Shaping a minibinder against an Acidobacteriota phosphoribosyltransferase domain

A tyrosine stands on one of the target's helices, offering a binder both a flat aromatic face and a hydroxyl group. It belongs to a phosphoribosyltransferase domain-containing protein from an Acidobacteriota bacterium, and the sequence used here may be just one domain of that protein. All the structures and binding effects that follow are predicted by computer, and none has been measured.

The target sequence: MRRAIATRSSLRKKIKKTFSEKAIAKRIAKLGATIRKDAGDSHVLLLGILKGASFFLADLARAIPGEVSYGFIDVVRETADTEVAAATQINFLSWINISGKNVYLLKDVVSSGVIENYLLTQLRQKKPANLKLVALLDRADLRTVDISPDYSAFKVDHGGSYVGYGLELEGKHGNLPWIGRM

The starting design, a minibinder of 68 residues: QLSLWDKVAEKGLVVEEGEVTIKDPNFVGPVVEAIQKEAAKEGLDVVFQLFIDKKKYVILRYKVYRPQ

Folding the sequences together gives this model.
């Protein structure tokens, strides 16, 4: 009886810290310098894909020297009767003009690359001067399309779920200042 | 809530709807562009939804609509 109760209590999922707050800060600073070098003196526009890229966008915008603006793309996920479904709708374009701008699309995790490839195709039609994909986590082992992030903070090959630094699992753990896996 | 997908339907602007299953996700871009190109010949716009099923196929839903 006591062991059965303790066993249920001890089965609570444990989060393994993978990237510390300090490690994230170092990578963000390096990405900021890299993006400024890539952009030269041009104004940089960051587009963050909600909501997982929120922390990444906030820190990266502050880490890029010079003029930076930012906006958001809302990617609506819809659960269908099929087991996995993701509905993609771009909800920002009515108020953000990206034509002729130096644009960096920010994603929390790039796995299959399908959503990112679709977004890049749609955004290219708006004729930005430059368009690049920046990932917080690049899971290249899960890729199913022929794209890759132009830049990434971390490359990972673990198949588990990542949480923290804006990444949620079941609405939880997104406010951790570090990235862990479950 | 106020997505373009929902707005065009609420305003009665939709001319055509469809769904395409794309087994090779590399073709999502070309298929989207082809649908947009055909609609543009009639002066129409297109809005899309993407689903990824269990087999990793992409189910592309679209609405062809009259721009305002």
């Amino acid at each position: 009886m006591r062991r059965a109760i303790a066993t249920r209590s001890s089965l609570r999922k444990k989060i393994k810290k993978t990237f510390s707050e300090k490690a994230i800060a170092k990578r963000i600073a390096k990405l900021g310098a890299t993006i400024r070098k890539d952009a030269g003196d041009s104004h940089v526009l960051l587009l963050g894909i909600l909501k997982g890229a929120s922390f990444f966008l906030a820190d990266l915008a502050r880490a890029i020297p010079g003029e930076v603006s930012y906006g958001f793309i809302d990617v609506v996920r819809e659960t269908a009767d099929t087991e996995v479904a993701a509905a993609t709708q771009i909800n920002f374009l009515s108020w953000i003009n990206i034509s002729g701008k130096n644009v960096y699309l920010l994603k929390d995790v790039v796995s299959s690359g399908v959503i990112e490839n679709y977004l890049l195709t749609q955004l290219r039609q708006k004729k930005p001067a430059n368009l690049k994909l920046v990932a917080l986590l690049d899971r290249a082992d899960l890729r199913t399309v022929d794209i890759s992030p132009d830049y990434s903070a971390f490359k990972v090959d673990h198949g588990g779920s990542y949480v923290g630094y804006g990444l949620e699992l079941e609405g939880k753990h997104g406010n951790l200042p570090w990235i862990g896996r479950m | 809530q106020l997505s373009l997908w929902d707005k065009v339907a609420e305003k009665g602007l939709v001319v055509e709807e469809g769904e395409v299953t794309i087994k090779d996700p590399n073709f999502v871009g070309p298929v989207v562009e082809a649908i947009q190109k055909e609609a543009a010949k009639e002066g129409l716009d297109v809005v899309f939804q993407l689903f990824i099923d269990k087999k990793k196929y992409v189910i592309l839903r679209y609405k062809v609509y009259r721009p305002q």

That tyrosine is the target's Tyr118, and its helix also carries Val114, Thr121, Gln122 and Gln125. Nearby lie a target strand, from Ala85 to Gln89, and a loop holding Thr144, Val145 and Asp146. The binder meets this surface mainly with its second helix and second strand. Each trial makes one or more substitutions in the parent, meaning the best design so far, and is judged against it.

Trial 1. F48H, on the binder's second strand, has a neutral predicted effect. Phe48 lies against the target's Tyr118, and histidine keeps that packing while adding a hydrogen bond to the same residue. Elsewhere, the binder's Pro25 loses touch with the target's Val145. A smaller, more polar ring seems an adequate stand-in, but the new bond brings no net gain, and the parent stays.

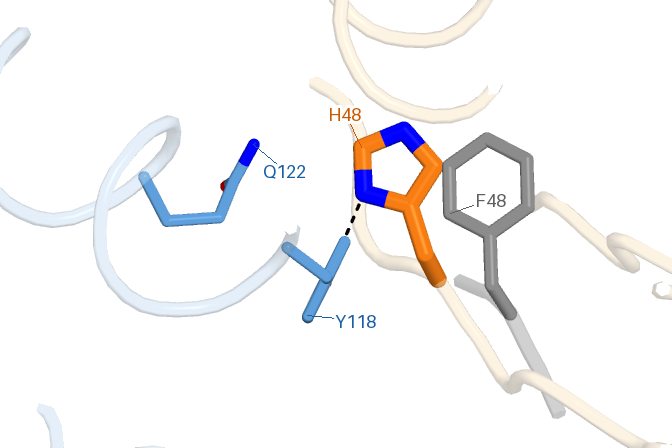
F48H beside the target's Tyr118 and Gln122, with the old side chain in gray, the new one in orange and target residues in blue. Each close-up shows one of several predicted models, with close polar atoms joined by dashes; the description keeps to bonds found in a majority of the models.

Trial 2. For P25I/V32W, both in the binder's second helix, the predicted effect is negative. In the parent, Pro25 rests on the target's Val114 and Val145, and Val32 on Tyr118. The variant cannot be placed on the target with confidence, so there are no new contacts to read. Tryptophan may be too bulky, or proline may be hard to replace, but this pair cannot separate the two possibilities.

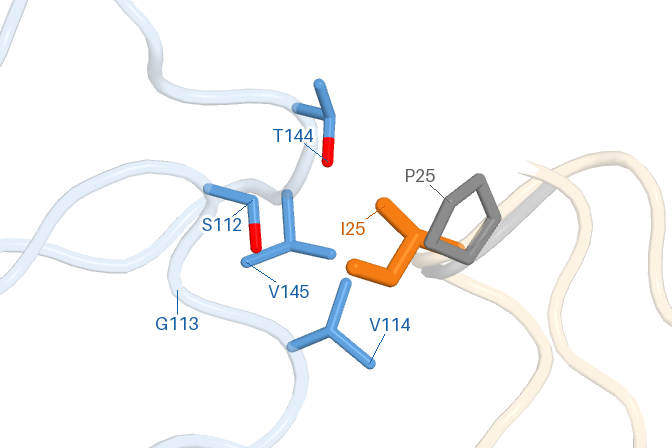
P25I laid onto the parent's pose, near the target's Ser112, Gly113, Val114, Thr144 and Val145.

Trial 3. Q49M/D53T changes the second strand, and the predicted effect is positive. Gln49 only brushes the target's Glu78 and its strand from Ala87 to Gln89, whereas methionine settles against Gln89. Position 53 stays at the margin, with aspartate grazing Val84 and threonine grazing Glu83, Val84 and Ala85. The binder's Ile52 also gains packing on the target's Ile115. Methionine's flexible, nonpolar chain may fit better, while threonine favors strands and removes a negative charge near Glu83. Either could be responsible, and both enter the new parent.

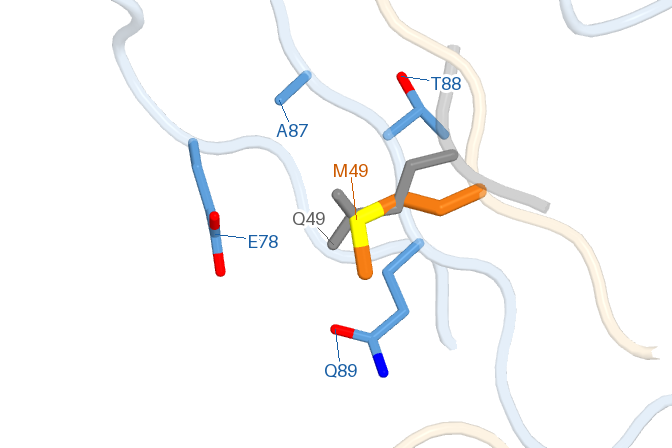
Q49M among the target's Glu78, Ala87, Thr88 and Gln89.

Trial 4. With P25I alone, the predicted effect is strongly negative. Pro25 sits at the start of the second helix, against the target's Val114 and Val145, and the isoleucine variant has no reliable pose. Both side chains are nonpolar, so hydrophobicity is evidently not enough. Proline probably helps start the helix and set its shape. This substitution could account for the setback in trial 2, leaving the effect of V32W unknown.

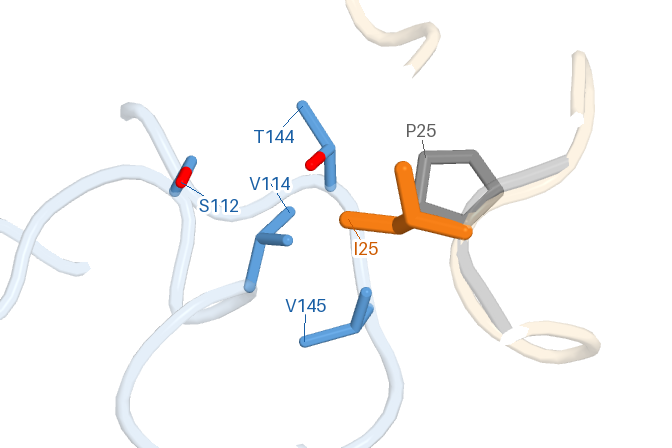
P25I overlaid on the parent's pose, with the target's Ser112, Val114, Thr144 and Val145.

Trial 5. V32N/E33R, in the middle of the second helix, has a large negative predicted effect. The parent's Val32 leans on the target's Tyr118 and its Glu33 on Thr121, but the variant's position is too uncertain to assign contacts. Asparagine puts a polar group where a nonpolar one met the ring, and arginine reverses the neighboring charge. Either might unsettle the interface, and neither is carried forward.

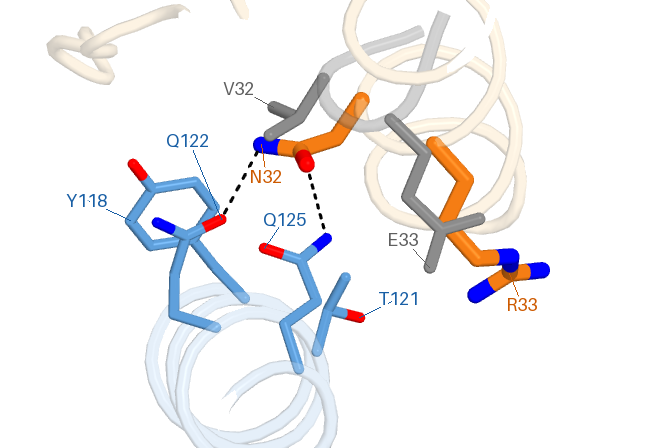
V32N/E33R facing the target's Tyr118, Thr121, Gln122 and Gln125.

Trial 6. The predicted effect of E33L is positive. Glutamate at this helix position packs on the target's Thr121, and leucine does the same while also reaching Gln125. Farther off, the binder's Val58 picks up the target's Val114 as Pro25 lets go of it. Though threonine and glutamine are polar, their methyl and methylene groups offer a surface that leucine can plausibly cover without bringing a charge along. Leu33 joins the parent.

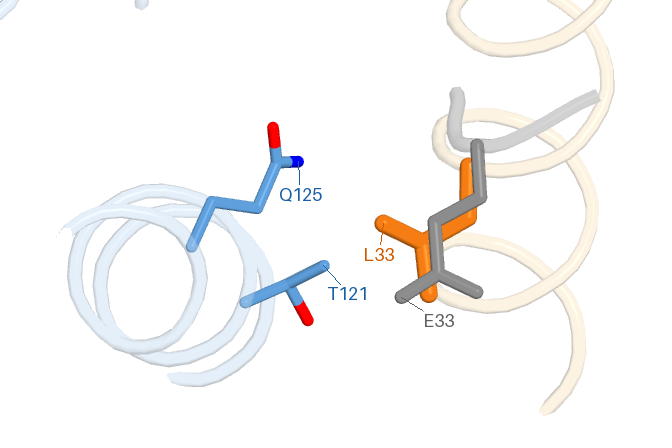
E33L next to the target's Thr121 and Gln125.

Trial 7. N26S, near the start of the second helix, gives a sharply negative predicted effect. Asn26 packs against the target's Val145 and Asp146 and forms a hydrogen bond with the backbone of Asp146. Serine manages only a faint touch on Val145. The binder's Lys56 and Val58 also lose their respective contacts with Thr144 and Val114. Serine can form hydrogen bonds too, but it appears too short to hold this loop.

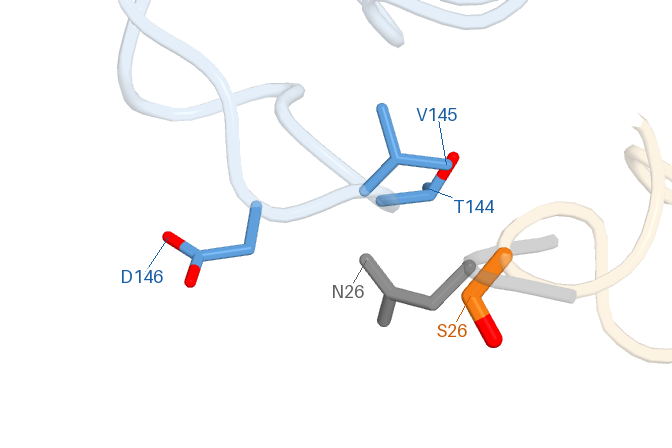
N26S at the target loop of Thr144, Val145 and Asp146.

Trial 8. For F48M, the predicted effect is negative. Methionine packs on the target's Tyr118 just as phenylalanine does, so the contacts alone do not explain the drop. Since histidine was tolerated here, a reasonable inference is that a flat, rigid ring suits this strand position better than a flexible chain. Phe48 remains.

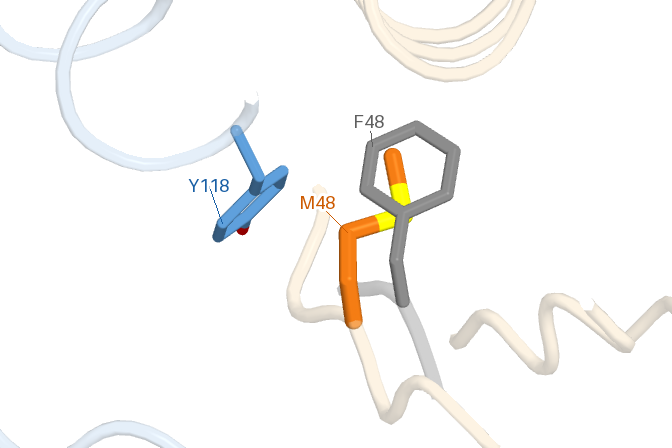
F48M against the target's Tyr118.

Trial 9. Q36R sits farther along the second helix, and its predicted effect is strongly negative. The parent's Gln36 forms hydrogen bonds with the target's Gln122 and Gln125, while arginine keeps only the link to Gln122. The binder's Val58 leaves Val114, although Pro25 gains packing there and Val28 gains it on Tyr118. Glutamine can both donate and accept hydrogen bonds, which may suit these neutral amides better than a longer, charged side chain that only donates.

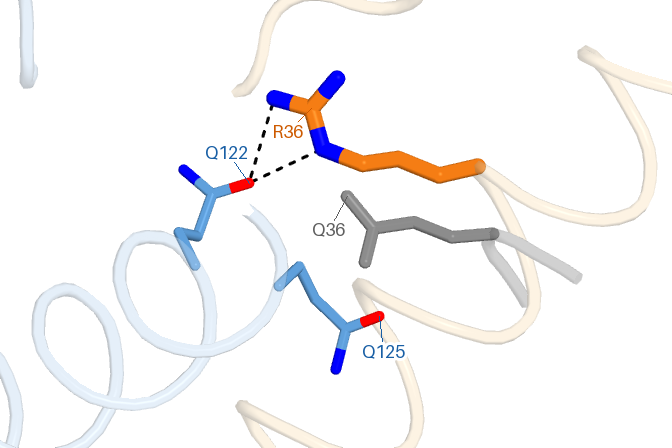
Q36R opposite the target's Gln122 and Gln125.

Trial 10. L33F produces a negative predicted effect. Leucine spans the target's Thr121 and Gln125, but phenylalanine touches only Gln125. New packing elsewhere, of the binder's Val28 on Tyr118 and Lys54 on Ala85, does not make up the difference. The ring probably fits this spot less well than leucine's compact branch, so Leu33 is retained.

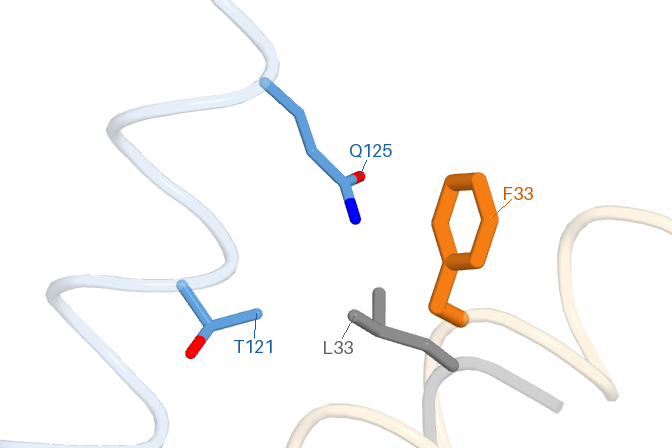
L33F alongside the target's Thr121 and Gln125.

Trial 11. With M49R, the predicted effect is essentially nil. In this parent's model, Met49 merely skims the target's Thr88, whereas arginine reaches from the second strand to form a salt bridge with Glu78. A charge pair at the rim of an interface competes with water and restrains a long side chain, which may cancel its benefit. The parent keeps methionine.

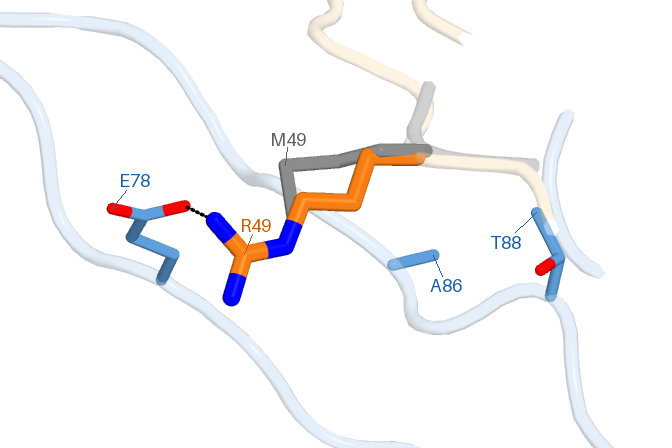
M49R near the target's Glu78, Ala86 and Thr88.

Trial 12. The predicted effect of N26Y is large and negative. Where asparagine fits against the target's Val145 and Asp146 and bonds to the loop's backbone, tyrosine leaves the binder without a trustworthy pose. The ring is probably too big for the space. Together with the serine result, this suggests that position 26 needs a polar group of just the right reach.

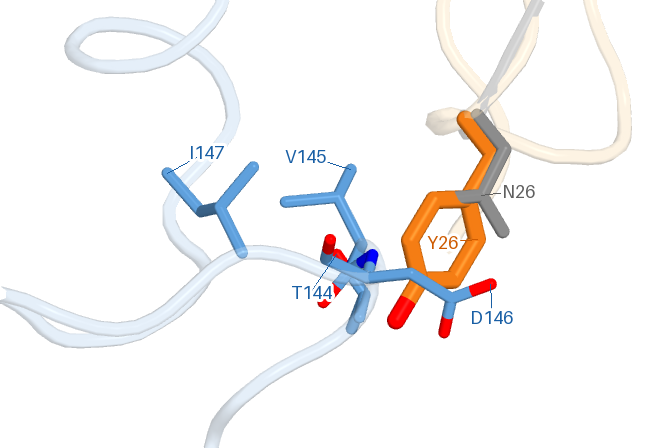
N26Y laid onto the parent's pose, beside the target's Thr144, Val145, Asp146 and Ile147.

Trial 13. Q1H/L33G has a negative predicted effect. Neither glutamine nor histidine at the binder's N-terminus makes lasting contact with the target. Glycine at 33 gives up leucine's packing on Thr121 and Gln125, though the binder's Pro25 regains Val114. Losing that side chain, along with glycine's tendency to loosen a helix, is the likelier cause, but the substitutions are not tested separately.

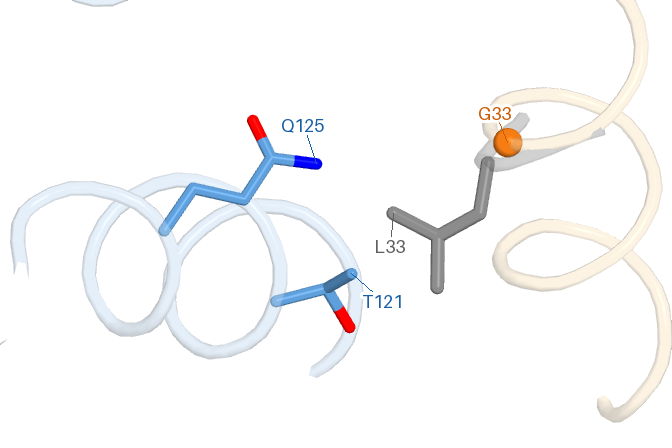
L33G across from the target's Thr121 and Gln125.

Trial 14. For I52E, on the second strand, the predicted effect is positive. Isoleucine packs on the target's Val114, and glutamate preserves that contact while adding a hydrogen bond to Ser112. Its backbone also forms hydrogen bonds with the backbone of Ala85 and Ala86, and the binder's Lys54 gains packing on Ala85. Glutamate seems to use its carbon stem for the valine and its tip for the serine, perhaps drawing the strands into closer pairing. Glu52 is carried forward.

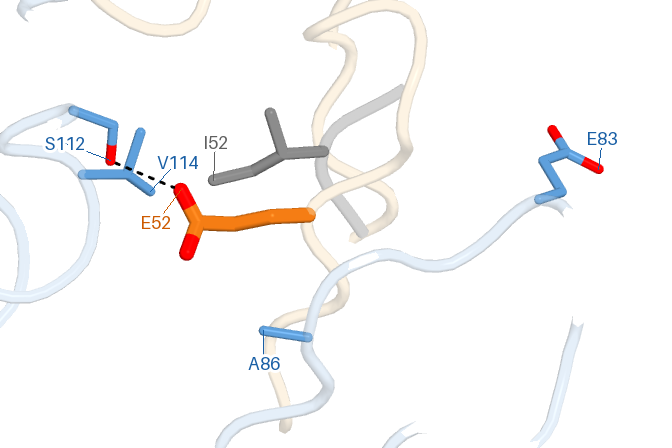
I52E among the target's Glu83, Ala86, Ser112 and Val114.

Trial 15. F51L/Y65R leaves the prediction about unchanged. On the second strand, leucine covers the target's Val84 and Ala87 as phenylalanine does. On the third strand, position 65 makes no consistent contact as either tyrosine or arginine. The small nonpolar patch facing position 51 apparently does not require a ring, and the parent stays as it is.

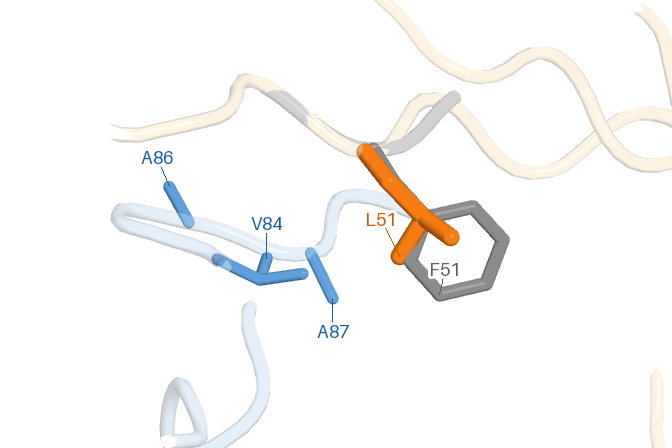
F51L by the target's Val84, Ala86 and Ala87.

Trial 16. G29P, in the second helix, yields a positive predicted effect. Glycine hardly reaches the target's Thr121, while proline packs on both Thr121 and Asn117. The binder's Ser3 and Lys54 give up packing on Gln89 and Ala85, respectively. Proline often disrupts helices, but here its ring seems to fill a gap, and it may also stiffen a flexible stretch of backbone. Pro29 is kept.

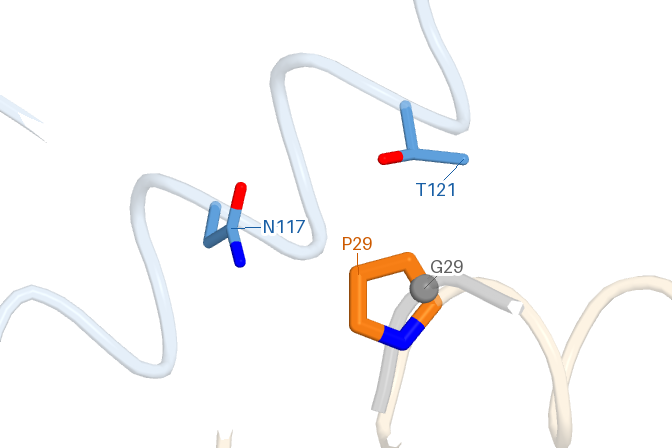
G29P beside the target's Asn117 and Thr121.

The best design overall comes from trial 16 and carries G29P/E33L/Q49M/I52E/D53T. Its interface is modelled with confidence, and its predicted binding is far better than that of the starting design.

The final sequence: QLSLWDKVAEKGLVVEEGEVTIKDPNFVPPVVLAIQKEAAKEGLDVVFMLFETKKKYVILRYKVYRPQ

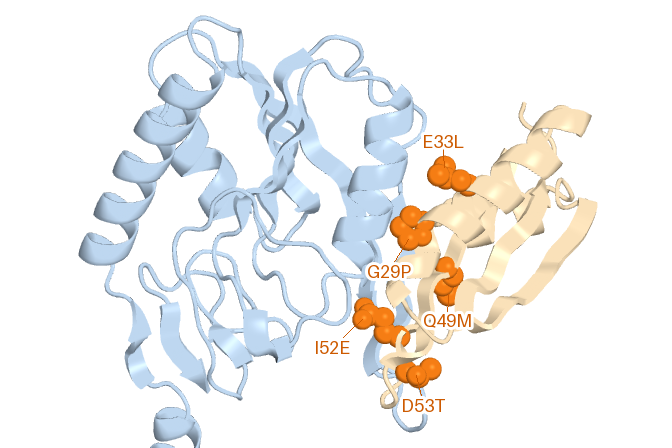
The whole final complex, with the target in pale blue, the binder in pale orange and the side chains that differ from the start as orange spheres.

Against the target's helix, the predictions favor closely fitted, mostly nonpolar side chains. The binder's Val32, Phe48 and Leu50 surround Tyr118, with a ring preferred at 48. Pro29 covers Asn117 and Thr121, and a medium-sized aliphatic residue at 33 spans Thr121 and Gln125. Neutral Gln36 bonds to Gln122. At the target's loop, the predictions favor Asn26 for reaching the backbone of Asp146, with proline just before it.

Along the target's strand, they favor backbone pairing through the binder's Leu50 and Glu52, with the glutamate also engaging Ser112 and Val114. Position 51 appears content with either nonpolar side chain tried, and 49 accepts methionine or arginine. The changes to avoid, by these predictions, are isoleucine at 25, a shorter or much larger residue at 26, phenylalanine and probably glycine at 33, arginine at 36 and methionine at 48.